# Reshaping a minibinder against a bacterial polyketide cyclase

The binder covered a patch of a bacterial polyketide cyclase where helices and loops near the start of the chain meet the last helix and its alanine tail. This surface combines hydrophobic side chains, charged residues and exposed backbone.

Target sequence: MPHPVRTLTVNIERSCETVAVFLAEPLNFPAWATGLASGIAPGTQGSGAAPDEWIAEAPQGAVFVRFSPANPFGIADHWVRLPDDTVVYVPLRAMRNGSGTTVALTLFRLPGMDDAQFEADAQWVQRDLAKLKTVLESAAA

Starting minibinder, 64 residues: MSEYERYAGDREALEKLAKRLAKRFRNPALAEHQLKIVRRALREGDIKSLERAFKAMEALAKPR

Predicted complex (target, then binder):
Amino acid sequence: MPHPVRTLTVNIERSCETVAVFLAEPLNFPAWATGLASGIAPGTQGSGAAPDEWIAEAPQGAVFVRFSPANPFGIADHWVRLPDDTVVYVPLRAMRNGSGTTVALTLFRLPGMDDAQFEADAQWVQRDLAKLKTVLESAAA
Amino acid sequence: MSEYERYAGDREALEKLAKRLAKRFRNPALAEHQLKIVRRALREGDIKSLERAFKAMEALAKPR
């Protein structure tokens, strides 16, 4: 059975190529994604991270994150592995829209999450997407 | 070929390139963030991180 879903979007007045390249760098996530990471680093031997995982300092504590491989399609999907080994799939896409970009992030409601919690997560994502817009639109002239 | 690829393996040249790219930014906080990524990757010898960081800086330095 599909879970409840929300897709949140933002329009950014920068080229899709620029936005996609920015999102493709895991070290840039702390610059805008406050719901995921105040800091992020590659996983280390003995940390519990898989070879391709990063360790993110999330608001609820450390999590592991795997990112999409390099691709030409604006895909910045990531998989967040929680301490109980639950994996949360987070689709994140940059799409050409005229001379600018639409960025979309999809949230699936986790098992055991009520509607108020899900709405709070969506509101946090919307604030983070607004920050992404501000960061990218203020980068260069 | 990107300017990064031209200077791959030359730490001093890459640091100068990063500073030159950062001067093109209107946002000083973002420029400093990108420079920190490059400096960390140079210190650690992290080639994949360097490639990603310079790709991002070159894209961000382009006019809107």

All structures and binding outcomes here were computed, not measured in the lab. Each variant was made from, and compared with, the best design so far, called the parent.

## F25Q

Binder loop residue F25 grazed target A139. Glutamine here was predicted to weaken binding and gave no reliable pose. The ring may have supported the loop, since its slight target contact explained little.

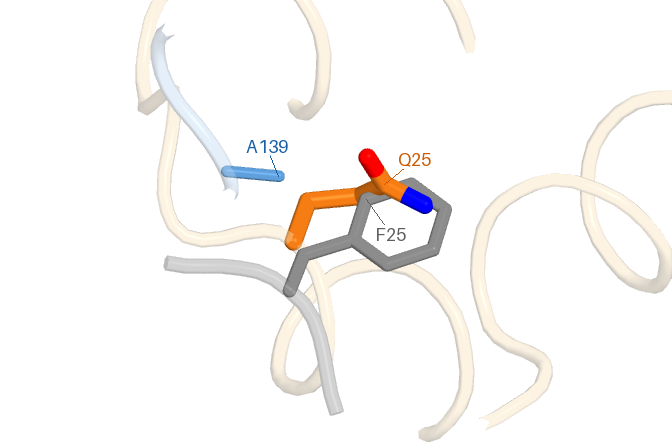
F25Q beside target A139, with the old side chain gray, the new one orange and the target blue. Here and below, any dashes link polar atoms that lie close in one sampled model; the description keeps to bonds found in a majority of the models.

## R24L, R26L and A59P

Binder R24 brushed target A140, R26 paired backbones with target A139 and lay against A140 and A141, and binder A59 rested on target T18 and V21. The variant underperformed in silico and could not be placed confidently. Proline may have distorted the binder's fourth helix, though its effect was not isolated.

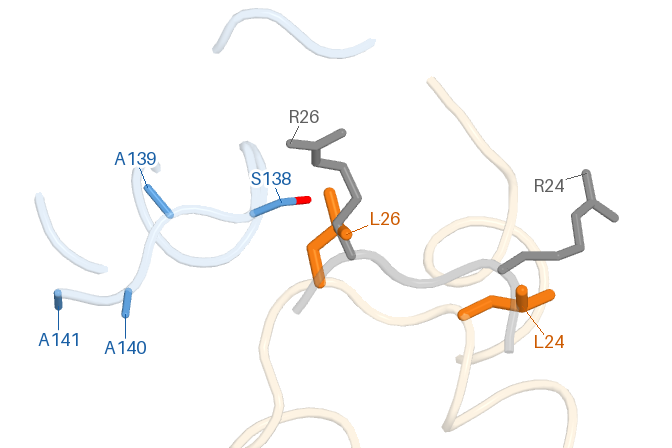
R26L and R24L near target S138 to A141.

## R26Y, A53R and R64N

Binder R26 held the target's tail, A53 skimmed target E25, and R64 formed a salt bridge with target E13 while leaning on R14. Computed binding went down, leaving the new contacts uncertain. Losing the salt bridge or crowding position 53 could have been responsible.

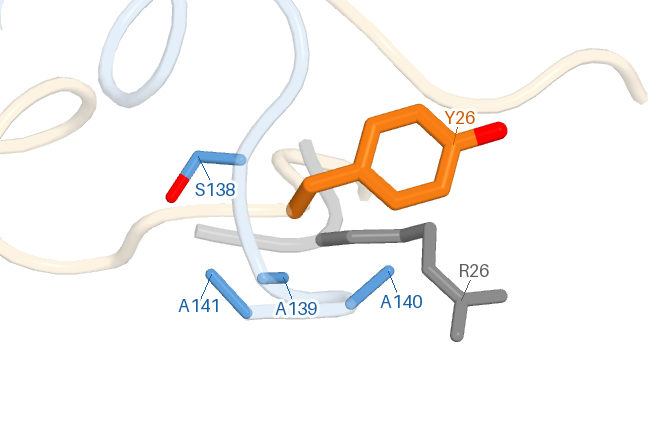
R26Y alongside target S138 to A141.

## A56H

On the binder's fourth helix, A56 only just reached target V21 and N28. Histidine was expected to reduce affinity. No dependable pose emerged, perhaps because the ring was too bulky for the gap.

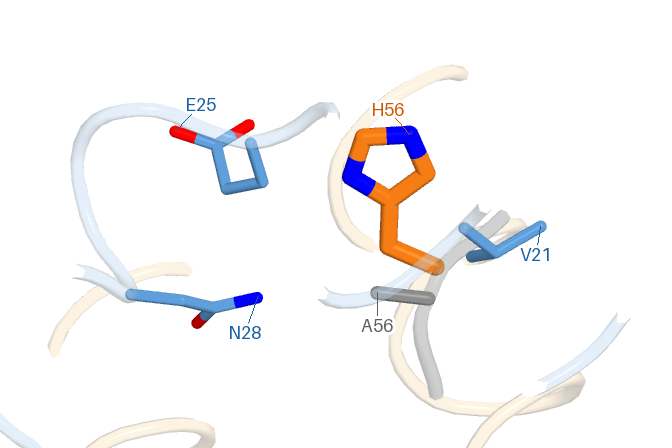
A56H among target V21, E25 and N28.

## Q34R, L60G and R64E

Binder Q34 hydrogen-bonded to target N28, L60 sat against target F22 and A139, and R64 paired with target E13. This variant was predicted to bind worse, with no clear placement. Glycine probably removed hydrophobic packing, and glutamate may have repelled target E13.

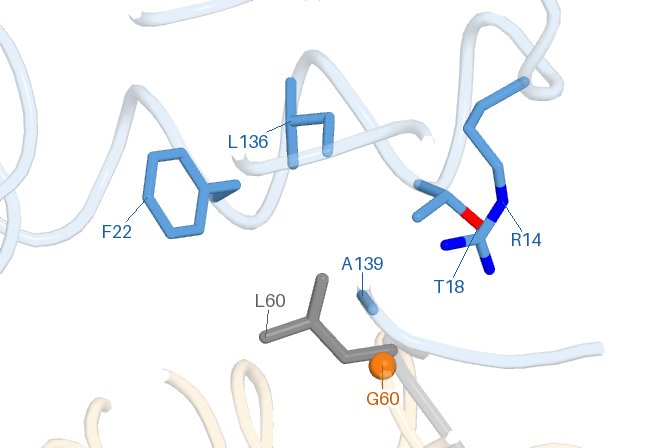
L60G overlaid on the parent's pose, near target T18, F22, L136 and A139.

## F25W, A59S and P63W

Binder F25 and P63 lightly touched target A139 and R14, respectively, while A59 met target T18 and V21. Together the changes were predicted to weaken binding. The pose was unresolved, so bulky loop residues and a polar group at position 59 both remained possible causes.

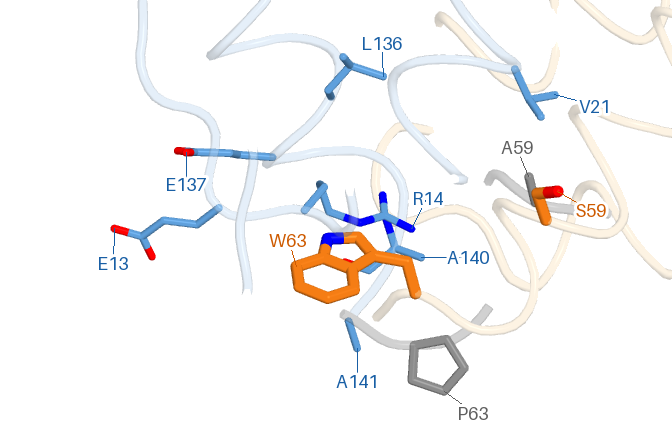
P63W and A59S overlaid on the parent's pose, near target E13, R14, V21 and E137.

## I37T

I37, on the binder's third helix, lay against target L27. Threonine underperformed in silico and yielded no trustworthy complex. A smaller, more polar side chain was probably a poorer partner for leucine.

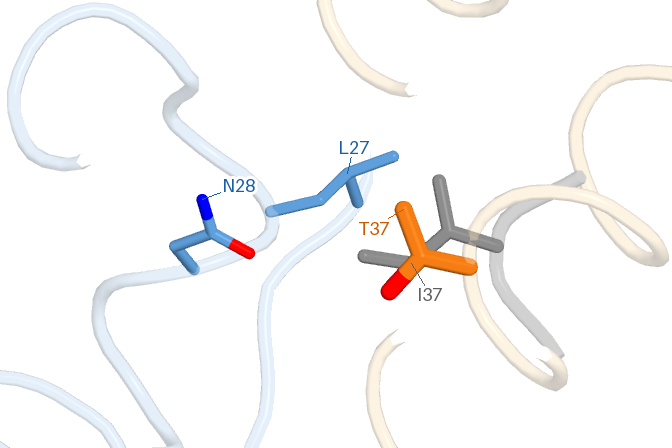
I37T beside target L27 and N28.

## R26P, Q34F and K62E

The backbones of binder R26 and K62 hydrogen-bonded to target A139 and R14, respectively, and binder Q34 bonded to target N28. The combination was expected to reduce affinity, and its contacts were uncertain. Proline may have disturbed backbone pairing with the tail, or glutamate may have suited the nearby acidic target residues poorly.

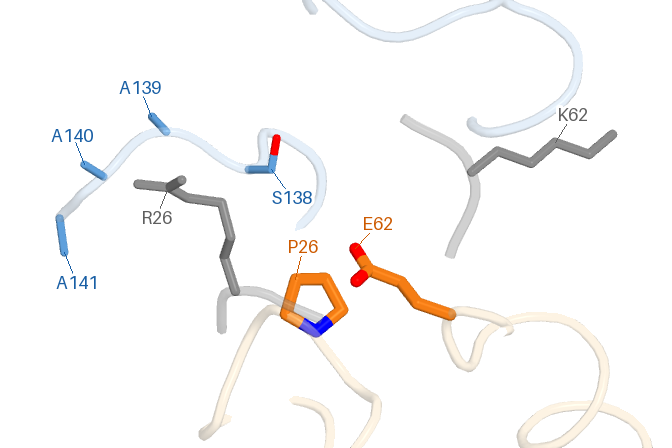
R26P and K62E, with target S138 to A141.

## A61Y

A61, at the end of the binder's fourth helix, made glancing contact with target A140. With tyrosine, computed binding went down and no pose was reliable. There may have been too little room for a large ring.

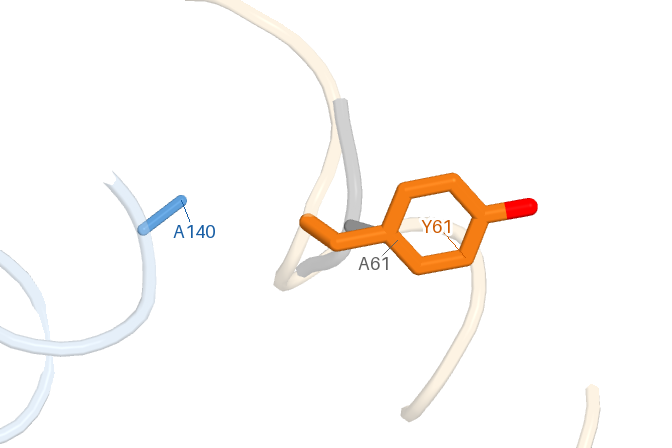
A61Y next to target A140.

## R24K, A56N and K62R

Binder R24 grazed target A140, A56 brushed target V21 and N28, and the backbone of K62 bonded to target R14. The variant was predicted to bind far better and became the parent.

Binder N56 now lay against target V21 and hydrogen-bonded to its backbone and to target N28. Binder K24 stayed marginal, and R62 kept the backbone bond. Elsewhere, binder R52 gained contact with target P26, and R64 with target E137. Asparagine plausibly reached polar partners without histidine's bulk, but this variant could not apportion the credit.

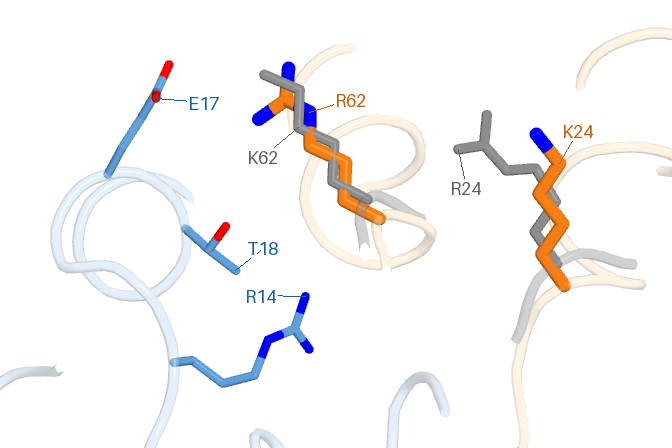
K62R and R24K, with target R14, E17 and T18.

## Q34W, I37F and N56I

Binder Q34 and N56 both bonded to target N28, N56 also held target V21, and I37 touched target L27. Computed binding went down sharply, with no credible pose. The replacements probably sacrificed hydrogen bonds while crowding this part of the surface.

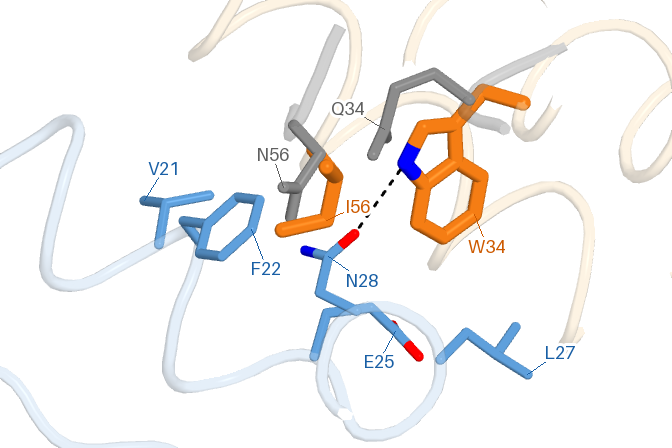
N56I and Q34W around target V21, L27 and N28.

## R26E, Q34M and M57L

Binder R26 ran along target E137 to A140, Q34 bonded to target N28, and M57 had no persistent target contact. This variant outperformed the parent in silico and was carried forward.

Binder E26 paired backbones with target S138 and A139, M34 only brushed target N28, and L57 stayed off the interface. Binder H33 gained a hydrogen bond to target N28 and contact with A31, while binder F25 settled against target A139 and R52 left target P26. The gain may have come from this reseating, with histidine taking over glutamine's partner.

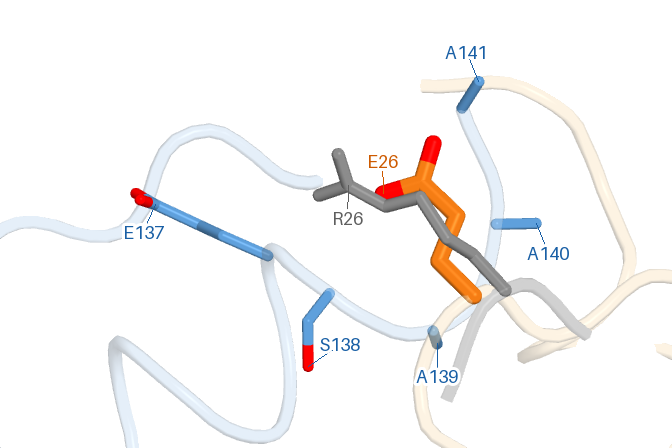
R26E along target E137 to A141.

## E26R

Binder E26 bonded through its backbone to target S138 and A139 and rested on A141. Restoring arginine left predicted binding about the same, so the parent kept glutamate. R26 retained the bond to target A139 and lay against A140 and A141. Charge apparently mattered little at this backbone contact, suggesting that the preceding gain came from Q34M, M57L or both.

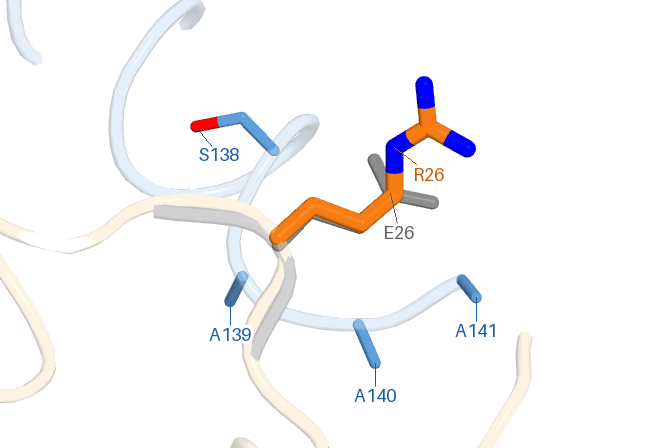
E26R beside target S138 to A141.

## L30F, L60R and R62Q

Binder L30 nestled against target V135 and A139, and L60 against target F22 and A139. Binder R62 bonded to target R14 and formed a salt bridge with E17. The changes were expected to reduce affinity greatly, and no firm pose emerged. Likely causes included a charge in a hydrophobic patch, crowding at position 30 and loss of the salt bridge.

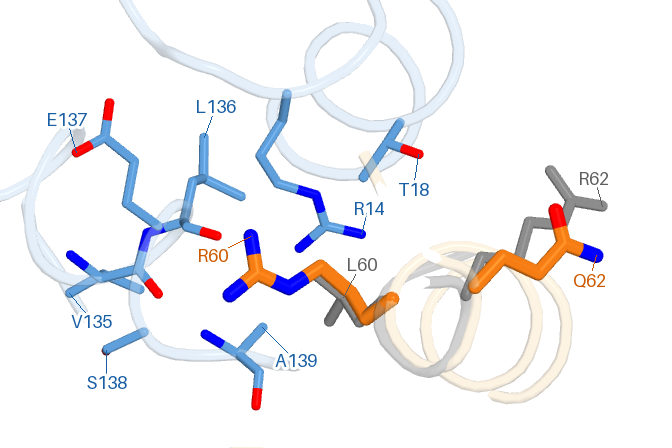
L60R and R62Q overlaid on the parent's pose, near target R14, T18 and V135 to A139.

## K24E, E26T and L30F

Binder K24 skimmed the target's tail, E26 paired with its backbone, and L30 contacted target V135 and A139. The variant underperformed in silico by a wide margin.

Binder E24 remained peripheral, T26 still bonded to the tail, and F30 additionally reached target F22 and A31. Binder L60 gained target T18, but A59 lost target R14 and T18, and R62 lost its salt bridge to target E17. The larger ring may have displaced the binder's fourth helix, although L30F was never tried alone.

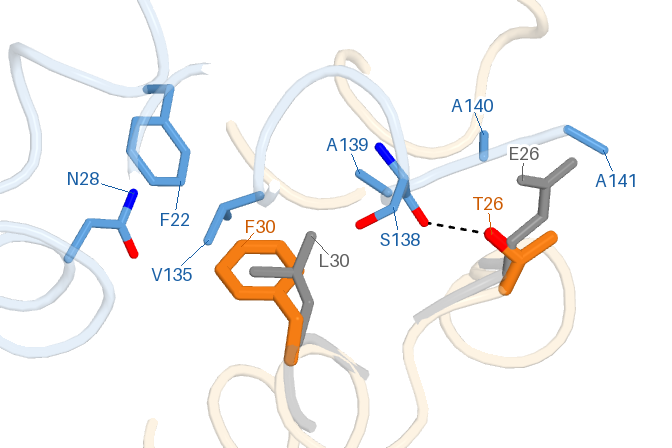
E26T and L30F near target F22, V135 and S138 to A141.

## A59V

Binder A59 rested on target T18 and V21, with its backbone bonded to target R14. Valine was predicted to strengthen binding, and this variant became the parent. V59 kept the same partners. Binder E26 gained contact with target A140, while N56 lost its bond to the backbone of target V21. Valine probably filled the space more fully, without serine's polarity or proline's backbone strain.

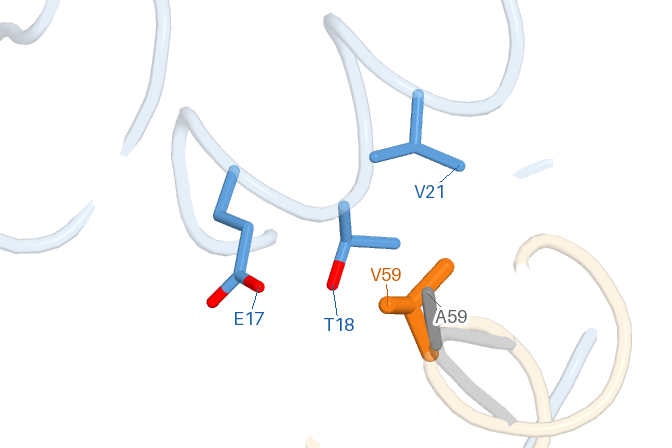
A59V against target E17, T18 and V21.

## K24R

K24, on the binder's second helix, lightly touched target A139 to A141. Computed binding was essentially unchanged with arginine, and the parent kept lysine. R24 was similarly peripheral, suggesting that the earlier large gain owed more to A56N, K62R or both than to R24K.

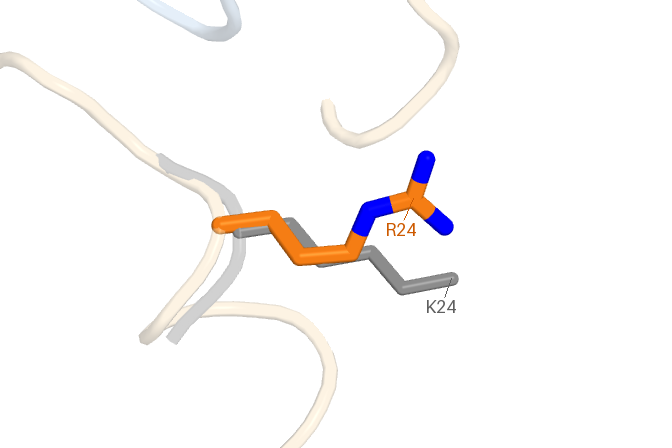
K24R, with no target residue close enough to be drawn.

## R62P

Binder loop residue R62 made a backbone hydrogen bond to target R14 and a salt bridge with target E17. Proline was predicted to weaken binding severely and was not kept. P62 lost both interactions and only grazed target A139 and A140. Binder E26 and N27 also lost their backbone bonds to the tail, so the constrained loop may have shifted the whole binder.

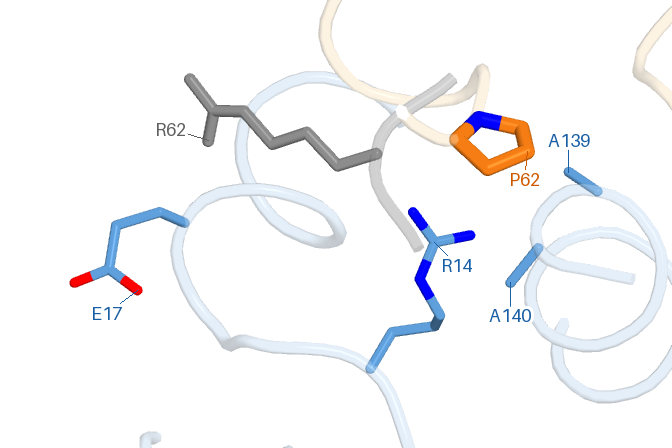
R62P with target R14, E17, A139 and A140.

## The resulting design

The best design carried R24K, R26E, Q34M, A56N, M57L, A59V and K62R, and was predicted to bind far better than the start, with a confidently modelled interface.

Final sequence: MSEYERYAGDREALEKLAKRLAKKFENPALAEHMLKIVRRALREGDIKSLERAFKNLEVLARPR

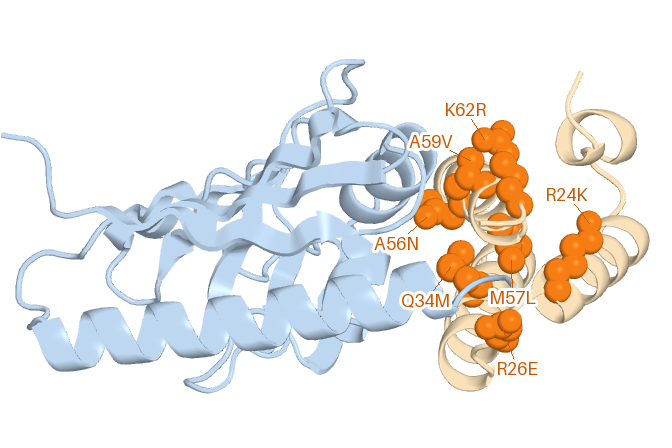
The final complex, with the target pale blue, the binder pale orange and side chains differing from the start as orange spheres.

## What this target wants from a binder

The predictions favored medium-sized aliphatic side chains on the hydrophobic surface: binder L30 on target V135 and A139, I37 on target L27, V59 on target T18 and V21, and L60 on target F22 and A139. They also preferred phenylalanine to glutamine at binder position 25.

Around that core, they favored binder H33 and N56 hydrogen-bonding to target N28, and binder R52, R62 and R64 facing target E25, E17 and E13, respectively. The target's tail paired with the backbone at binder positions 26 and 27. Position 26 accepted glutamate or arginine, and position 24 lysine or arginine.

Single changes argued against rings at binder positions 56 and 61, threonine at 37 and proline at 62. Phenylalanine at 30, glycine or arginine at 60, and removal of R64 were also disfavored in the predictions, but only in combination with other changes.